# Designing a minibinder for a Biomphalaria glabrata protein

The target is the lipid-binding serum glycoprotein N-terminal domain-containing protein of Biomphalaria glabrata, possibly one domain of it.

Target sequence: MASYRHVLLALIPVALWWMCQEIQTDKTFAVNLAIDSTSLYEFMKDPRNLPKIHPKIRQVSNLQVEGQVTKFNFTESYLLINLTFPMTLEADDTNLVLNYQTASSVADVKVDLYIKKLTRPQQSTMGSARPTVSVDGRLTIKAWRILSYMTCSQLVHIWTSTLMATSAFIPGS

Starting binder: DDEYDIKSSGTVRLPAENFGLPEGDYYFLHITRKKTGFAAAILVPEEVAKDPEKFKAKVRELKDASDDDLPRKAYKAVLN

Folding the sequences together gives this model.
């Protein structure tokens, strides 16, 4: 009887150690849109457009552009609290790739967006507009295990929702 | 028949362990209510997207939403 209590108490530090291990989590997602691929790339490349489409970002500030790298701060609003985080955006104009990277004391987060024009098959008569662009996304989180488990799906949801919202601001092809 | 306009549509692929929605492919619709200009994006499973009555029911669930900041709230996920 007493030995079971000692074993159970010993498991608490092990579980805490395990949940505080830093891990890397990778998730992929895809969004297909009926908009112009170059227009999507240019819209996303300008971080001042993020407050228009991102569900949590209220503003972008301290924008500094150095070649293909843009550094800025983004501010999110939670109830009565505004939180500001740094972001680095690296653009590849040749391959239409956007890399968003933010790092803090608790987490490193990367989002890679690969924008590709879709070749349209002969099928142009079906329903609403056929997709003309594919965005493949990769989300990488390097954080304590507990933080990674809590945030990974929310970030996928946020980025897919952000991409879907671009269709409100970009004319179709 | 003229209550809503579909502005755009597309597909979304969600990975495993996505809270609220299972892994898979979804259709999405960006819709606008004609009378008020209210806009939303909804995700529907293929079963709902292919059935006009189920689709109409899903779109009607958004009819009373109000939005002070339309560009920042131009989307909404529909959980099944």

Every structure here is a computer model, and every outcome is predicted from those models rather than measured.

## The binder's sheet and adjoining loop

Step 1. What does Ser8→Phe + Arg72→Asp do?

Result: The predicted effect is neutral, so the parent sequence stays. Neither Ser8, on the binder's first strand, nor Arg72, in a helix, has a lasting target contact beforehand. The variant cannot be placed reliably, leaving its contacts unknown.

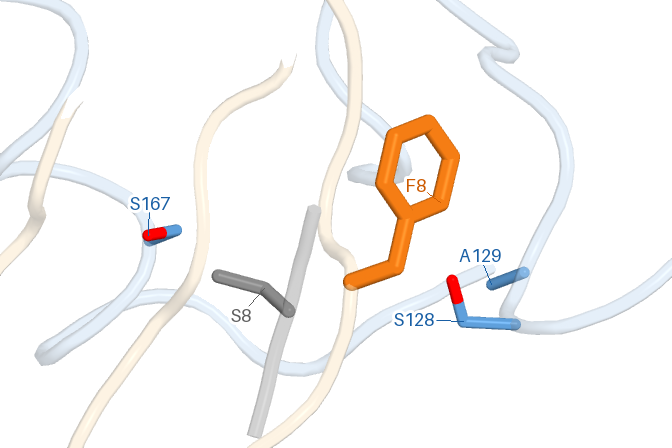
Ser8→Phe overlaid on the earlier pose near target Ser128, Ala129 and Ser167, with the old side chain gray, the new orange and target residues blue. The close-ups each come from a single predicted structure, whose polar contacts are dashed; the discussion ignores those that don't recur across predictions.

Step 2. How does Phe19→Lys + His30→Asn fare?

Result: It outperforms in silico and becomes the parent sequence. In the binder's loop, Phe19 only grazes target Ser153, whereas Lys19 hydrogen-bonds to target Gln154 and rests against His157. On the second strand, His30 skims target Ser167, while Asn30 hydrogen-bonds to it and to the Met164 backbone. Both polar side chains seem to find partners, though the binder also shifts and neither change is isolated.

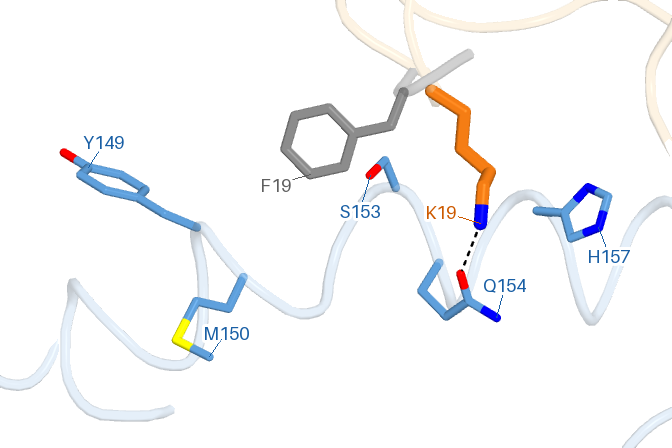
Phe19→Lys beside target Ser153, Gln154 and His157.

Step 3. What follows from Ala16→Leu + Pro71→Lys?

Result: The predicted effect is strongly positive, and both changes carry forward. Loop residue Ala16 hardly reaches target Lys27, but the longer Leu16 nestles against target Ser153 and Val156, plausibly burying more nonpolar surface. Helix position 71 has no lasting contact either way, although it could act indirectly. Binder Asn18 and Tyr75 gain hydrogen bonds to target Ser153 and His157, respectively, while Lys19 loses its bond to Gln154.

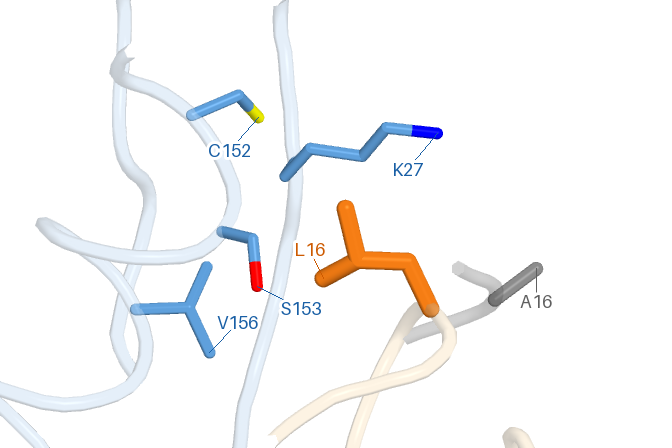
Ala16→Leu among target Lys27, Cys152, Ser153 and Val156.

## The target's helical face

Step 4. What happens with Asn18→His + Ala41→Lys?

Result: The variant underperforms badly in silico and has no dependable pose. In the parent sequence, loop residue Asn18 hydrogen-bonds to target Ser153 and leans on His157, and Ala41, on the third strand, lies just within reach of target Met164. A ring may not reproduce the amide's bonds, and a charge may be unwelcome beside methionine.

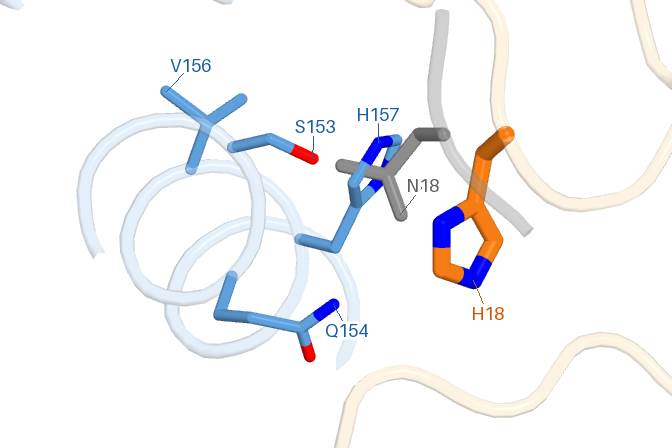
Asn18→His near target Ser153, Gln154, Val156 and His157.

Step 5. How about Lys19→Pro + Leu43→Lys?

Result: The predicted effect is sharply negative, and no reliable placement emerges. Lys19 normally lies against target His157, and Leu43, on the third strand, brushes target Met164. Proline could distort the loop, while lysine again brings charge toward a nonpolar side chain.

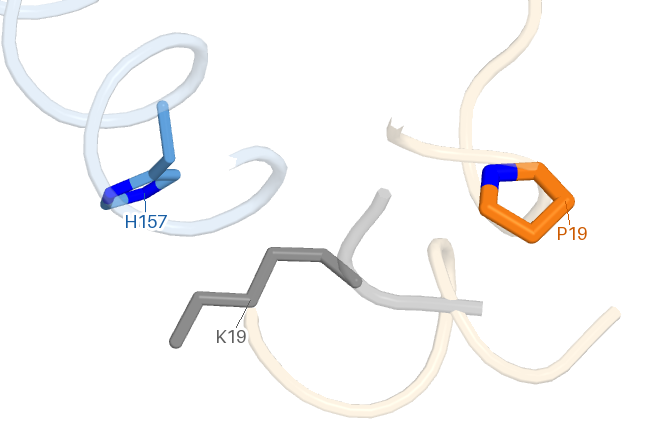
Lys19→Pro overlaid on the earlier pose beside target His157.

Step 6. What does Ser9→Val + Tyr75→Ser bring?

Result: It underperforms by a wide margin in silico. Tyr75, on the binder's fourth strand, covers target His157 and Met164 and hydrogen-bonds to Thr160; the small serine scarcely reaches His157. On the first strand, valine lacks the hydroxyl for Ser9's hydrogen bond to target Ser128. Either loss could matter.

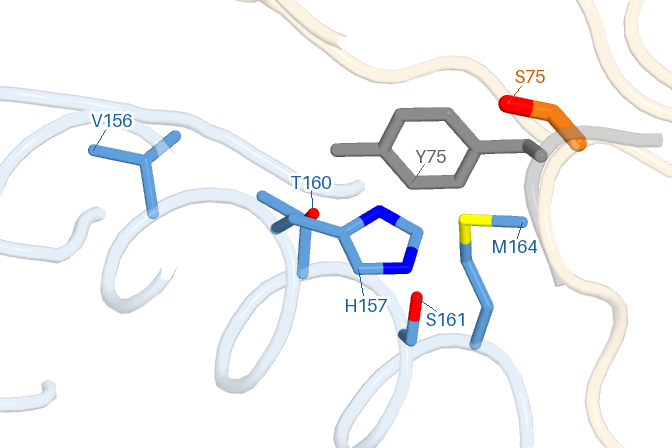
Tyr75→Ser facing target His157, Thr160 and Met164.

Step 7. Where does Glu17→Gln + Lys19→Thr lead?

Result: The predicted effect is strongly negative. Loop residue Glu17 has a backbone hydrogen bond to target Ser153, while Gln17 has no lasting contact. Thr19 still meets target His157, but the binder shifts, taking Pro15 off target Lys27 and Thr28, and Leu16 off Ser153. The problem may be how the whole loop sits.

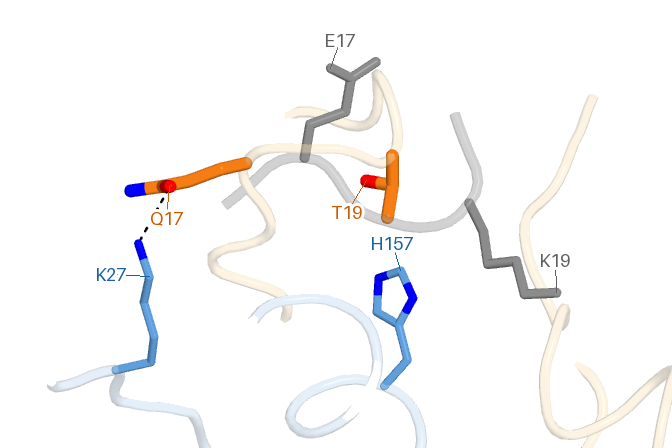
Lys19→Thr + Glu17→Gln with target Lys27 and His157.

Step 8. How does Pro15→Ser + Tyr75→Phe compare?

Result: This pair heavily underperforms in silico. Pro15, in the binder's loop, fits against target Lys27, Thr28, Phe29 and Val156; serine replaces that packing with a hydrogen bond to the Thr28 backbone. Phe75 preserves the aromatic packing but, lacking a hydroxyl, loses the hydrogen bond to target Thr160. Both are plausible costs.

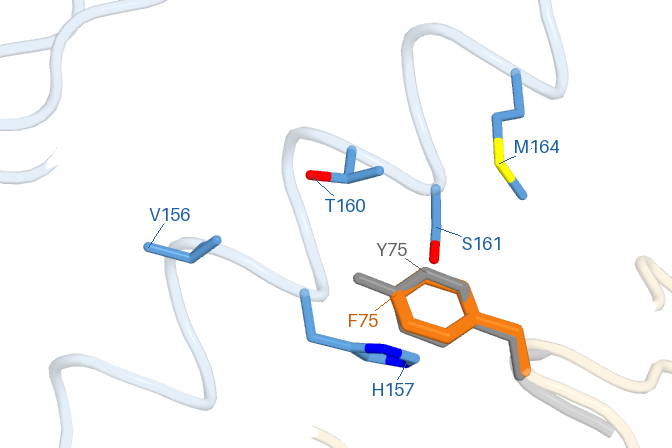
Tyr75→Phe against target His157, Thr160 and Met164.

## The paired strands and their surroundings

Step 9. What is the effect of Val12→Thr + Leu16→Val?

Result: The predicted effect is negative and large. Val12, on the first strand, sits among target Val31, Thr160 and Met164, whereas the similarly shaped but polar threonine keeps only Met164. The shorter Val16 loses leucine's hold on target Ser153 and Val156. The binder moves, and its Arg13 loses backbone pairing with target Ala30, suggesting that nonpolar packing helps keep the strands aligned.

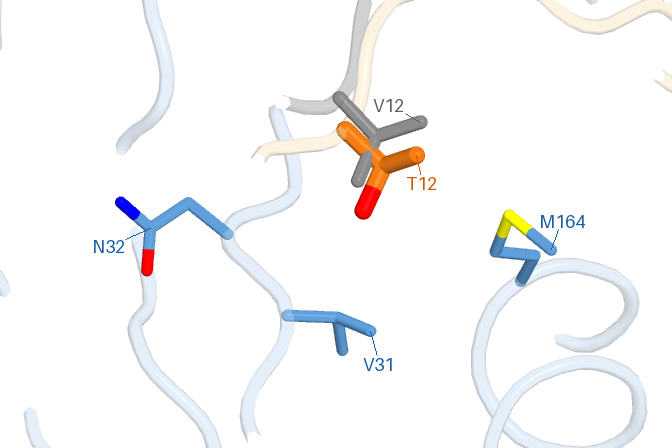
Val12→Thr near target Val31, Asn32 and Met164, with the old binder overlaid on the new pose.

Step 10. What comes of Tyr4→Phe + Arg13→Tyr?

Result: The variant outperforms in silico and becomes the parent sequence. Both positions lie on the first strand, but position 4 has no lasting target contact before or after. Tyr13 keeps the backbone bond to target Ala30 and packs against Thr28 instead of Ala30, while binder Leu16 gains target Cys152. The flat ring may suit the target's strand surface, though it is not tested alone.

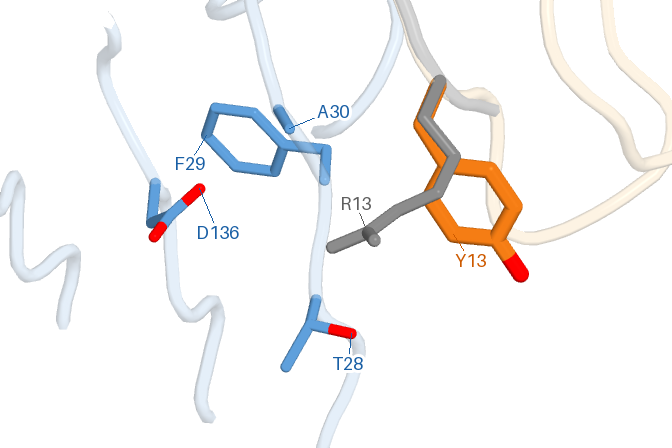
Arg13→Tyr beside target Thr28, Phe29 and Ala30.

Step 11. What does Lys19→Tyr + Lys56→Glu do?

Result: In silico, it underperforms severely. Tyr19 only skims target Ser153 and His157, much as the original phenylalanine skims Ser153, so a rigid ring may fit here less well than flexible lysine. The binder shifts, separating its Leu16 from target Cys152 and its Asn18 from His157. The charge reversal at helix position 56 also ends a faint contact with target Met126.

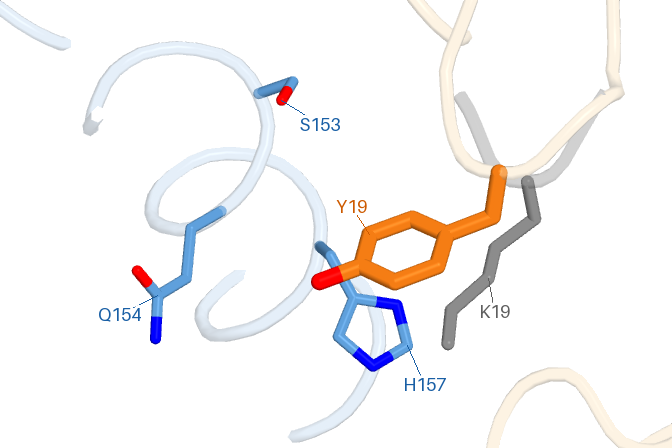
Lys19→Tyr near target Ser153, Gln154 and His157.

Step 12. How does Asn30→Met + Ala49→Ile fare?

Result: The predicted effect is very negative, with no trustworthy pose. Methionine has no amide to replace Asn30's hydrogen bond to the target Met164 backbone. Ala49, in the binder's first helix, only grazes target Thr125, so the contacts say little about isoleucine's part.

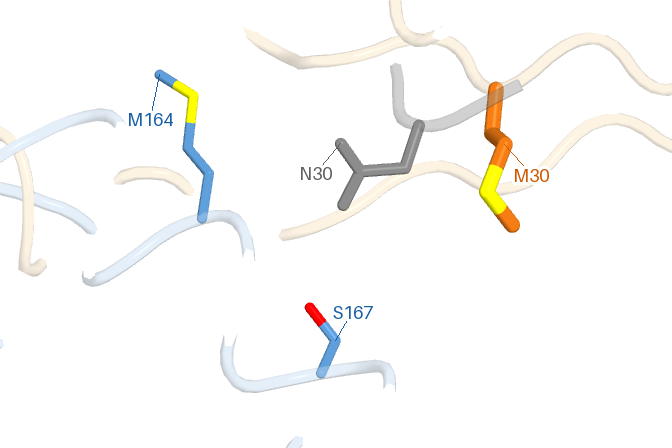
Asn30→Met overlaid on the earlier pose near target Met164 and Ser167.

## The contacts around target Val156 and Thr160

Step 13. What happens with Pro15→Glu + Tyr75→Phe?

Result: It underperforms greatly in silico, and its placement is uncertain. Glutamate puts a flexible, charged side chain where proline fits against target Phe29 and Val156, and phenylalanine again removes the hydroxyl near target Thr160. Their separate costs are unknown.

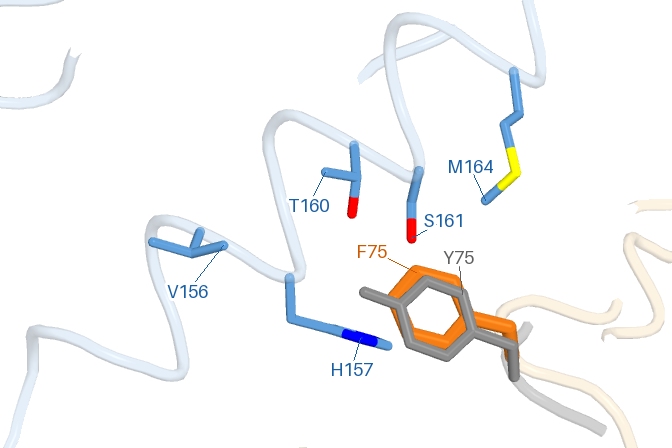
Tyr75→Phe near target Val156, His157, Thr160 and Met164.

Step 14. And Pro15→Glu + Ala49→Ser?

Result: The predicted effect is again strongly negative, without a reliable pose. Tyr75 is intact this time, and the accompanying change is a small one at the fringe, near target Thr125. Losing proline's packing or rigidity is the likeliest common cause in steps 8, 13 and 14, although it is never isolated.

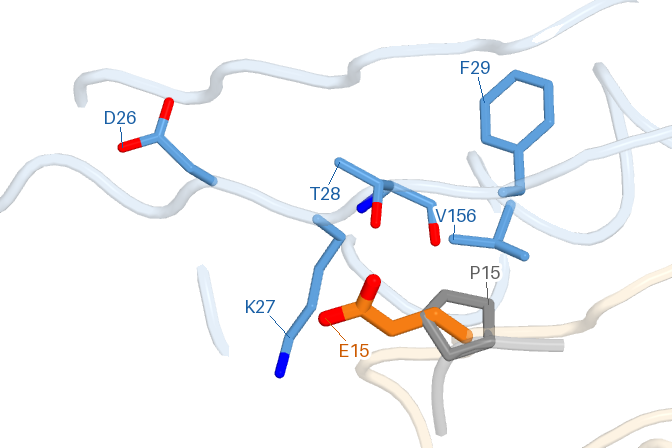
Pro15→Glu overlaid on the earlier pose by target Lys27, Thr28, Phe29 and Val156.

Step 15. What follows from Leu14→Thr + Ala49→Phe?

Result: This variant underperforms steeply in silico and cannot be positioned with confidence. Leu14, on the first strand, only brushes target Thr160, as Ala49 does Thr125. Such light contacts do not explain the drop; disturbed packing within the binder is one possibility.

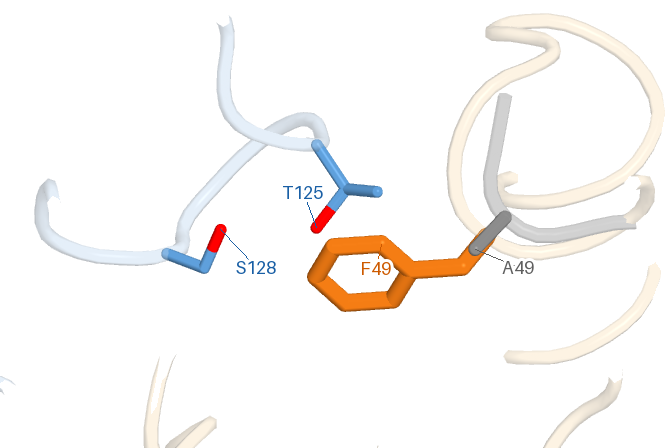
Ala49→Phe overlaid on the earlier pose near target Thr125 and Ser128.

Step 16. How does Thr11→Ser + Tyr75→Trp compare?

Result: The predicted effect is about neutral, and the parent sequence is kept. Ser11 preserves the first strand's hydrogen bonds to target Asn32. Trp75 still covers target His157 and Met164 and hydrogen-bonds to Thr160. Unlike serine or phenylalanine, tryptophan shares both tyrosine's aromatic bulk and its ability to donate a hydrogen bond, which may explain the tolerance.

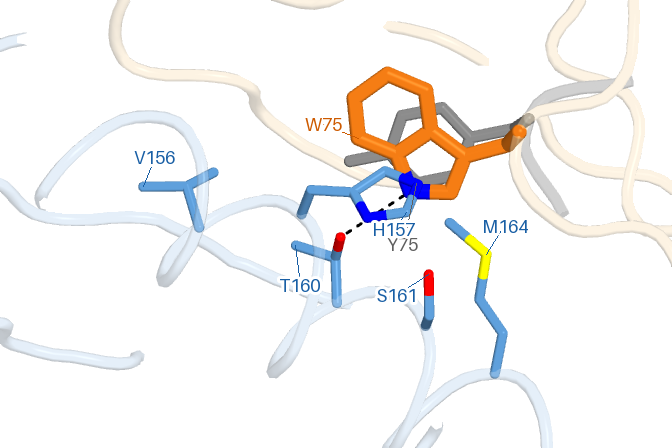
Tyr75→Trp against target His157, Thr160 and Met164.

## The interface as a whole

The best design comes from step 10 and carries Tyr4→Phe + Arg13→Tyr + Ala16→Leu + Phe19→Lys + His30→Asn + Pro71→Lys. It far outperforms the starting binder in silico, with a confidently modelled interface.

Final binder: DDEFDIKSSGTVYLPLENKGLPEGDYYFLNITRKKTGFAAAILVPEEVAKDPEKFKAKVRELKDASDDDLKRKAYKAVLN

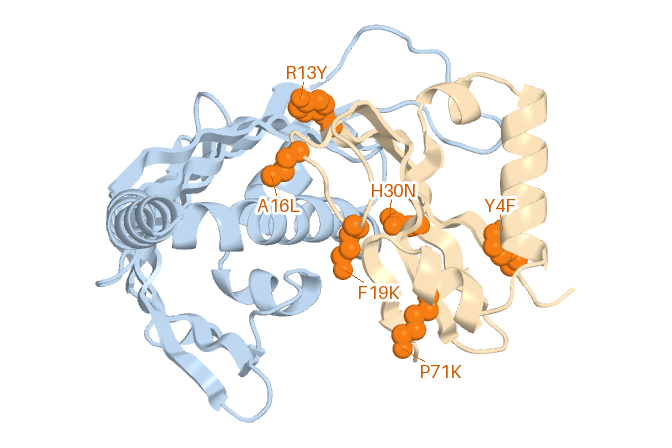
The final complex, with the target pale blue, the binder pale orange and side chains that differ from the start as orange spheres.

Because changes come in pairs, each position's preference is an inference. The predictions favor a binder strand whose backbone pairs with target Ala30 and Asn32, with threonine or serine at binder position 11, nonpolar valine at 12 and tyrosine at 13. In the loop, they favor Pro15 against target Phe29 and Val156, Leu16 reaching Cys152 and Val156, Asn18 bonding to Ser153, and Lys19 along His157.

Around target Met164, the models favor nonpolar contact from binder Val12, Phe28 and Leu43, plus a hydrogen bond from Asn30. Binder position 75 appears to need an aromatic side chain that can bond to target Thr160, either tyrosine or tryptophan.

The predictions argue against replacing binder Pro15, shortening Leu16, putting a ring at 18 or 19, or bringing lysine toward target Met164. Even lightly contacting binder residues such as Leu14 and Ala49 warrant caution, since every variant that changes them does much worse in silico.